The starting design was an 86-residue minibinder modelled against a DUF4426 domain-containing protein from Nitrospirillum.

Target sequence, which may be one domain of that protein: MRRFERGLAAAALAVAALMPPAKAAESLTALSFLVGERVADSAPGGRPNQGGTSEIRPDLNGSLLVRRDRTHMAEGGDLDMLMTMYEEGGRLRADFFDTAGHVIHYHVTELAPGRRVQFTSDPAPAGPTFRLTYEGLAGGRLAVRFEIAPPGPQPSFTLFTEGTLSPAP

Starting binder: MKYPKVKVNRKDILDSILEAAEGPDFADMSDEELEELAEAFIEAVEEYGVLGPSDKPNPEDVQAHFKYFKDNKDDPKAFMPPLPPF

Folding the sequences together gives this model.
């Protein structure tokens, strides 16, 4: 009886010690700071531009966050983007699609609930890796960073582009 | 919105990809095919920023991406990264 009780206590302690504390917080509620309708801030120089829009809303009774972005290209045509964000197997996932036919499946590599999230694309054979970071700023604004790593087993990310989004009027 | 353009040292990029082109991964390409691919690659680096904003990208990264271009030359998405909304 004492040995069985010690065995259960030791197993319980081992389970608690093996549980990753950061991963227990991967919940869609940690991404609620993303929700809103936003416009891209002006390029350096401070003028409003024909830049993109971004809309992130809950869908399916809060089972999903859906991002819909649009980037207006100077040579004509719009680039539309759709990204779904959801919980699966105790993890946050995202799936990205655009009108150019890109498909990106993301997992989360950094999470500060209510403040910051970094999505990193799942490994693809012989392809580049993508990393998308959102950070909450004052006034409901977001900082957005998009990074690319060339193909290879140890990704070396470089910044592709970054900007900020402000709540739409 | 346009892709962020990057100013690179074209000689450094060309030297890196020509070194890779002498290897086995490009042995099936003629000199003319390699020149066309190299020109498309340099354009993608400068006009579409496929190697990011650095004017001195790592040579191993350059070579890995050049091979990716060769293996995906019939897929337009390989030459144009996805864009964020700005």
């Amino acid at each position: 009886m004492r040995r069985f009780e010690r065995g259960l206590a030791a197993a319980a302690l081992a389970v608690a010690a093996l549980m990753p504390p950061a991963k227990a917080a991967e919940s869609l509620t940690a991404l609620s700071f993303l929700v809103g309708e936003r416009v891209a801030d002006s390029a350096p120089g401070g003028r409003p531009n024909q830049g993109g829009t971004s809309e992130i809303r809950p869908d399916l009774n809060g089972s999903l966050l859906v991002r819909r972005d649009r980037t207006h290209m100077a040579e004509g045509g719009d680039l539309d983007m759709l990204m779904t964000m959801y919980e699966e197997g105790g993890r946050l996932r995202a799936d990205f699609f655009d009108t150019a036919g890109h498909v990106i499946h993301y997992h989360v590599t950094e999470l500060a609930p209510g403040r910051r999230v970094q999505f990193t694309s799942d490994p693809a054979p012989a392809g580049p890796t993508f990393r998308l970071t959102y950070e909450g700023l004052a006034g409901g604004r977001l900082a957005v960073r998009f990074e690319i790593a060339p193909p290879g087993p140890q990704p070396s990310f470089t910044l592709f582009t970054e900007g900020t989004l402000s709540p739409a009027p | 919105m346009k892709y962020p353009k990057v100013k690179v040292n074209r000689k450094d990029i060309l030297d890196s990809i020509l070194e890779a082109a002498e290897g086995p991964d490009f042995a099936d390409m003629s000199d003319e095919e390699l020149e066309e691919l190299a020109e498309a690659f340099i354009e993608a680096v400068e006009e579409y920023g496929v190697l990011g904003p650095s004017d001195k990208p790592n040579p191993e990264d350059v070579q890995a991406h050049f091979k990716y271009f060769k293996d995906n030359k019939d897929d337009p998405k390989a030459f144009m990264p996805p864009l964020p909304p700005f």

The binder's proline-rich tail, M80 to F86, lay across the target's strands. Binder P82 sat among target F96, H102, I104, F130 and F146, while binder F86 reached target V144 and the stretch from T161 to G163. The binder's third helix set D61, A64, H65 and Y68 against the target loops carrying P128, P150 and P151. Near the N-terminus, binder Y3 and P4 leaned on target F160.

All structures and outcomes here were computed rather than measured. Each variant was made from the best design so far, the incumbent, and compared with it.

## D61->N in the third helix

Adding D61->N to the binder was predicted to make binding tighter. The aspartate had rested against target P150. Asparagine kept that contact and added a hydrogen bond to the backbone of target S156. The two side chains are similar in size, but an amide can donate a hydrogen bond where a carboxylate cannot, which may explain the gain.

Elsewhere, binder A64 picked up target P150, and binder M1 and K2 traded target T71, H72 and A74 for L79 and E75. This variant became the incumbent.

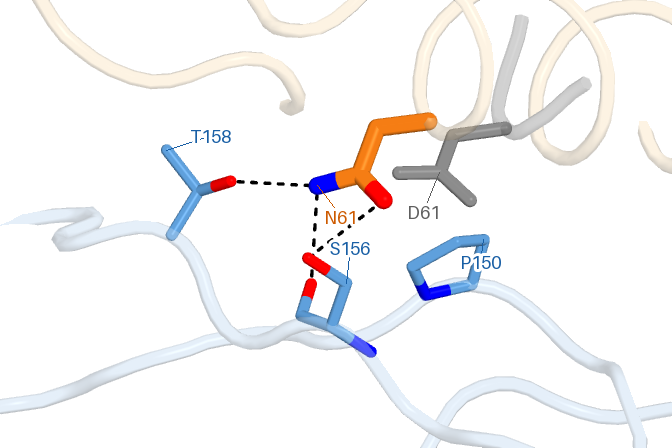
Binder D61->N beside target P150, S156 and T158, with the old side chain gray, the new one orange and the target's residues blue. Only one of the repeated predictions is pictured each time, with dashes for its possible hydrogen bonds; the description keeps to bonds found in a majority of the models.

## P4->D near the N-terminus

In the P4->D variant, predicted target binding was greatly diminished. The incumbent's P4 lay against target P48, but with aspartate there the binder could not be placed reliably, leaving no new contacts to interpret. Proline restricts the backbone and offers a nonpolar ring, and losing either feature could have mattered. The change was dropped.

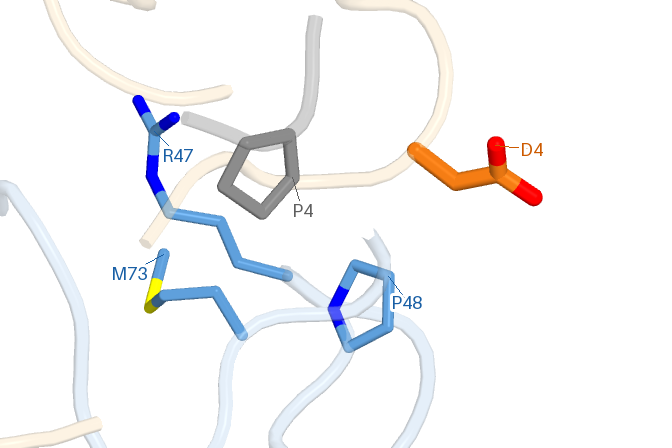
Binder P4->D, laid onto the earlier design's pose, near target R47, P48 and M73.

## P4->I near the N-terminus

P4->I gave a worse binder in the prediction. Isoleucine touched target R47 instead of P48, and binder M1 and K2 lost their contacts with target L79 and E75. Nonpolar character alone was apparently insufficient, perhaps because the proline ring also helped position the start of the chain. P4 stayed.

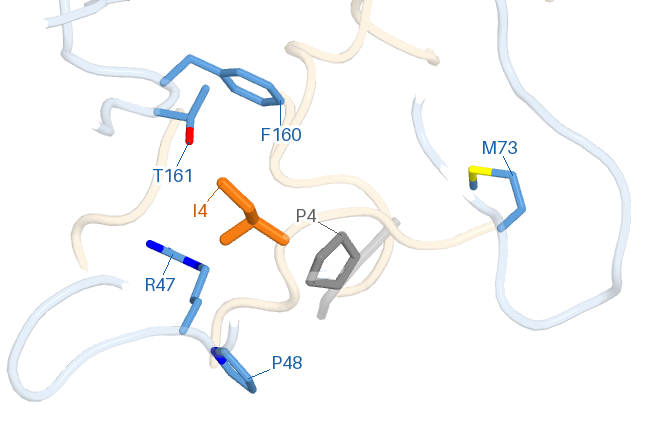
Binder P4->I with target R47, P48, M73, F160 and T161.

## P82->L in the tail

The modelled interaction of the P82->L variant lost a great deal of strength against the incumbent. Proline had nestled among target F96, H102, I104, F130 and F146, whereas the leucine variant yielded no trustworthy arrangement. Proline rings stack well on aromatic faces, and a longer, branched side chain may not have fitted this pocket. The incumbent stood.

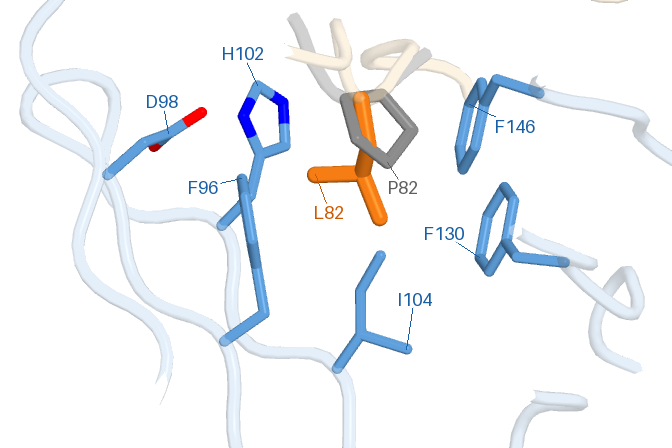
Binder P82->L among target F96, D98, H102, I104, F130 and F146.

## Y48->F in the second helix

With Y48->F introduced, the binder's computed affinity for the target held about steady. Both tyrosine and phenylalanine only grazed target F160. The hydroxyl that distinguishes them therefore seemed to contribute little at the interface, and the change was not carried forward.

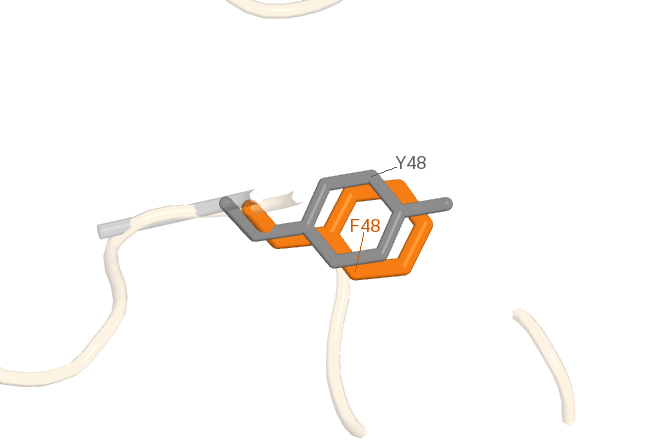
Binder Y48->F, with no target residue close enough to be drawn.

## M80->L in the tail

M80->L seemed to hurt predicted binding badly. Binder M80 had made a hydrogen bond to target H102 through its backbone, and the variant's position on the target was uncertain. Leucine has the same backbone groups, so that contact did not explain the loss. Its branching may have suited the tail less well than methionine's flexible chain. M80 was retained.

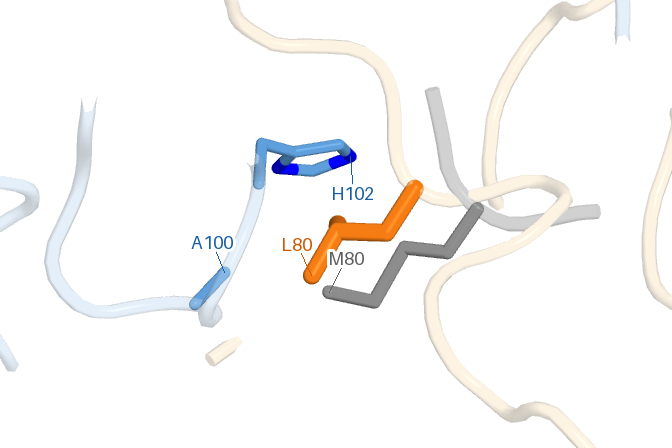
Binder M80->L next to target A100 and H102.

## L51->M in a loop

Putting L51->M into the binder was expected to make binding weaker. Leucine and methionine each made only glancing contact with target T158, while binder K2 lost its contact with target E75. These small differences offered no clear reason for the decline, and the incumbent kept L51.

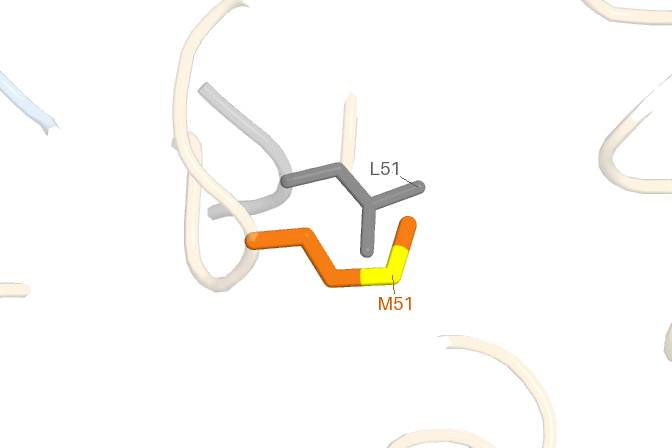
Binder L51->M, with no target residue near enough to appear.

## P82->Y in the tail

For the P82->Y variant, computed target binding was sharply diminished. Where proline had occupied the pocket lined by target F96, F130 and F146, tyrosine left the binder without a dependable placement. Taken with the leucine result, this suggested that the site needed proline's compact shape, its backbone constraint, or both. The change was discarded.

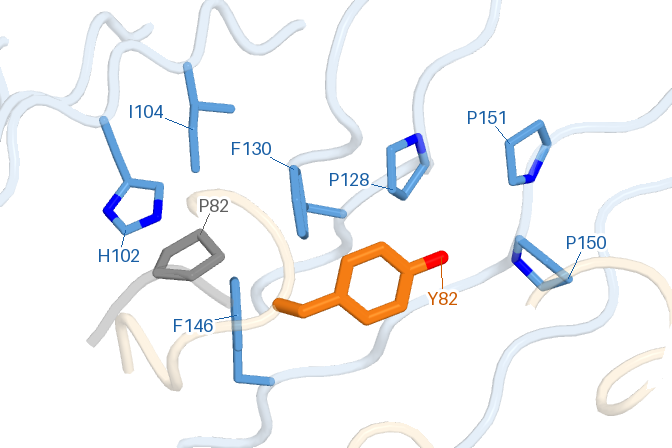
Binder P82->Y, laid onto the earlier design's pose, with target residues including H102, I104, F130 and F146.

## P81->R in the tail

P81->R made a far worse binder, as modelled. Binder P81 had lain against target I148 and F160, and no convincing complex emerged with arginine. A long, charged side chain was probably a poor match for that nonpolar patch, and removing a proline may also have loosened the tail. P81 remained.

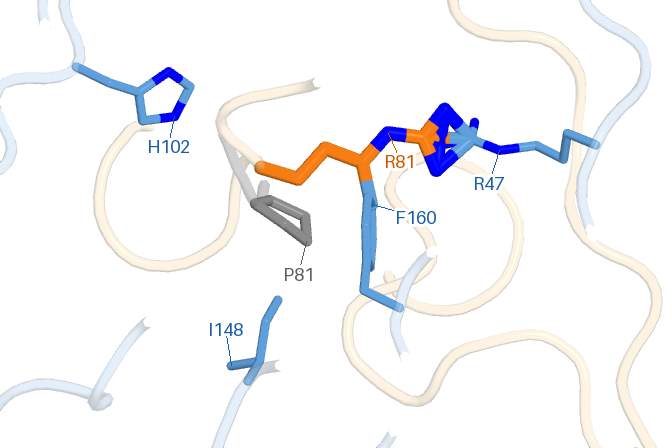
Binder P81->R with target R47, H102, I148 and F160.

## P84->V in the tail

The predicted interaction of the P84->V variant gained strength over the incumbent. Proline had been touching target F160 and T161, while valine sat against F146 and T161. Next door, the backbone of binder L83 gained a hydrogen bond to target D98, although binder P81 lost its contact with target I148.

Valine is small, nonpolar and comfortable in an extended backbone, so it may have let the tail settle more favorably across the strands. V84 joined N61 in the new incumbent.

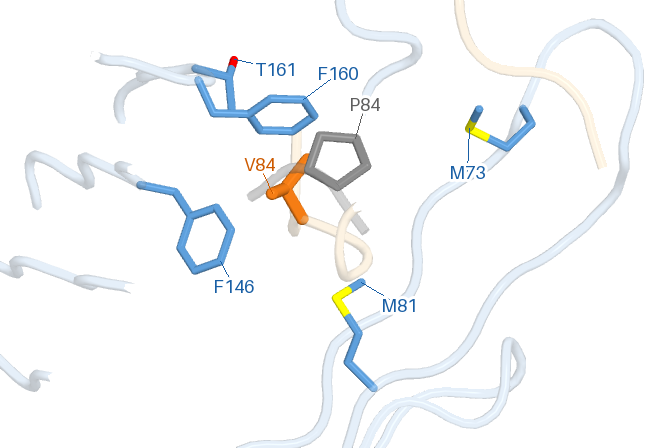
Binder P84->V with target M73, M81, F146, F160 and T161.

## L83->W in the tail

With L83->W introduced, the predicted affinity fell steeply. Leucine had contacted target L79, M81 and D98, with its backbone hydrogen-bonded to D98. Tryptophan kept target L79 and reached F160, but gave up M81 and D98, including the hydrogen bond.

New contacts from binder K77 to target G101 and from binder F86 to target L165 did not compensate. The bulky ring probably shifted this part of the tail out of its seat, and the change was not kept.

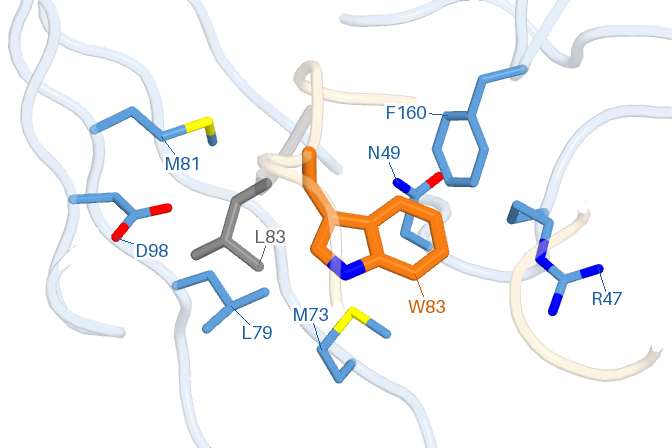
Binder L83->W with target residues including L79, M81, D98 and F160.

## Y68->W in the third helix

Y68->W appeared to do heavy damage to modelled binding. Tyrosine had fitted against target A126, G127, P128 and P151, but the tryptophan variant could not be positioned with any certainty. Both residues are aromatic, so the larger ring system or the missing hydroxyl may have been responsible. The incumbent kept Y68.

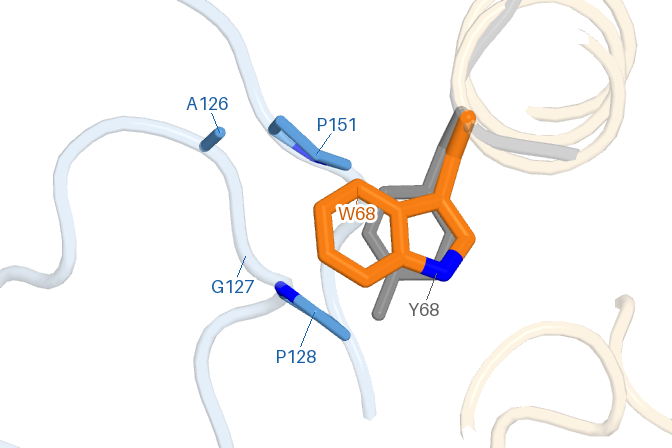
Binder Y68->W, laid onto the earlier design's pose, beside target A126, G127, P128 and P151.

## H65->W in the third helix

Adding H65->W to the binder was predicted to make binding much tighter. Histidine had touched only target P150, whereas tryptophan spread across P128, I148, A149 and P150. Its broad indole ring likely covered nonpolar surface that the smaller, more polar histidine could not reach.

Binder F86 also gained target L165, while binder Y68 lost target A126 and binder L83 lost target L79. W65 was carried forward with N61 and V84.

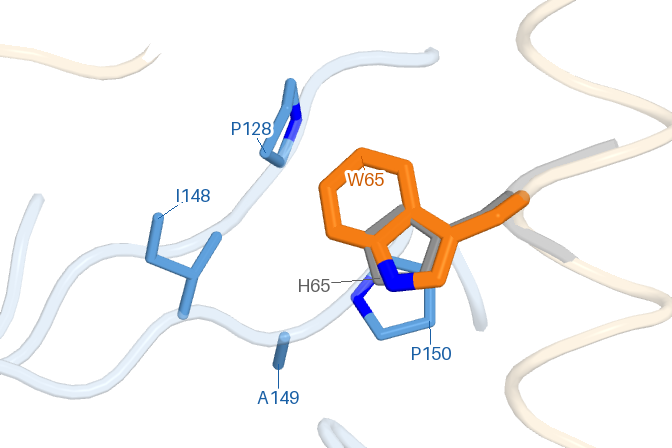
Binder H65->W with target P128, I148, A149 and P150.

## W65->Y in the third helix

In the W65->Y variant, predicted target binding was diminished. Tyrosine kept target P150 but lost P128, I148 and A149, returning to the footprint histidine had. The comparison suggested that this patch rewarded the reach of tryptophan's fused rings more than aromatic character alone. W65 stayed.

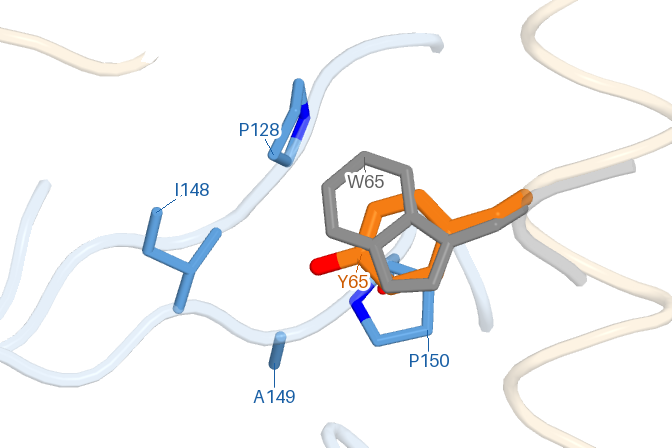
Binder W65->Y with target P128, I148, A149 and P150.

## V6->D near the N-terminus

V6->D brought essentially no change in computed binding. Valine had only brushed target R47, while aspartate formed a salt bridge with it, and binder P4 gained a contact with target F160. Charged groups must give up some water to pair, which may have cancelled the benefit. The change was not adopted.

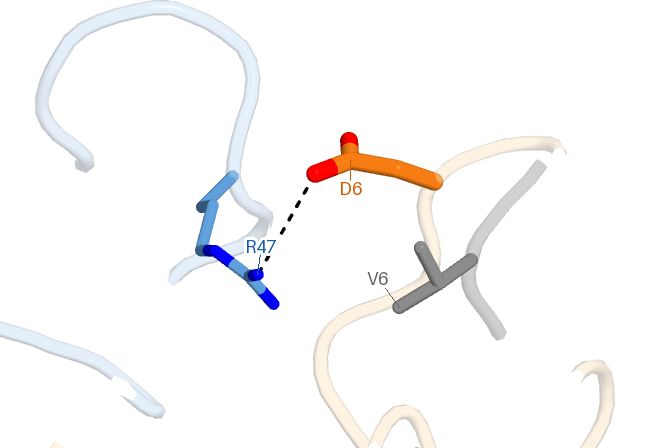
Binder V6->D beside target R47.

## The resulting design

The best design overall was D61->N/H65->W/P84->V. It was predicted to bind far better than the starting design, and its interface was modelled with confidence.

Final binder: MKYPKVKVNRKDILDSILEAAEGPDFADMSDEELEELAEAFIEAVEEYGVLGPSDKPNPENVQAWFKYFKDNKDDPKAFMPPLVPF

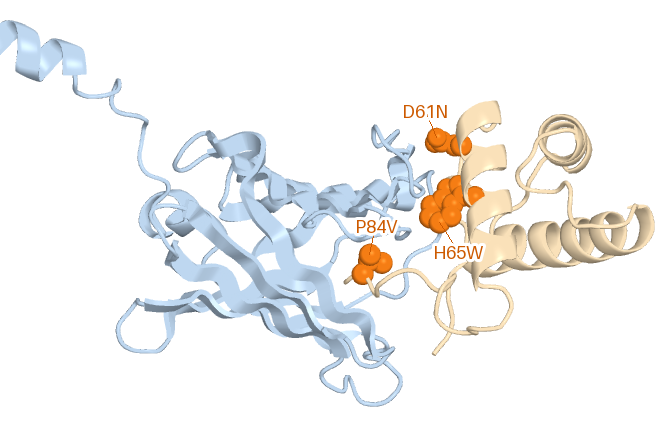
The whole final complex, with the target pale blue, the binder pale orange and the side chains changed by D61->N/H65->W/P84->V as orange spheres.

## What this target wants

The predictions favored a largely nonpolar tail fitted closely to the target's strands. That meant proline at binder position 82 for the aromatic pocket around target F96, F130 and F146, and proline at binder position 81 against target F160. Binder M80 and L83, whose backbones bonded to target H102 and D98 respectively, were preferred to the replacements tried. At binder position 84, valine did better than proline. Binder P85 and F86 extended the contact but were never varied.

On the binder's third helix, the predictions favored tryptophan at 65 to span the patch formed by target P128, I148, A149 and P150. They also preferred tyrosine at binder position 68, against target P128 and P151, and a neutral amide at binder position 61, hydrogen-bonded to target S156.

The same predictions argued against larger side chains at binder positions 68, 82 and 83, against charge in place of binder P4 or P81, and against even the nonpolar swaps tried at binder P4 and L51. At the margins of the interface, removing the hydroxyl of binder Y48 or adding a salt bridge to target R47 brought no predicted gain.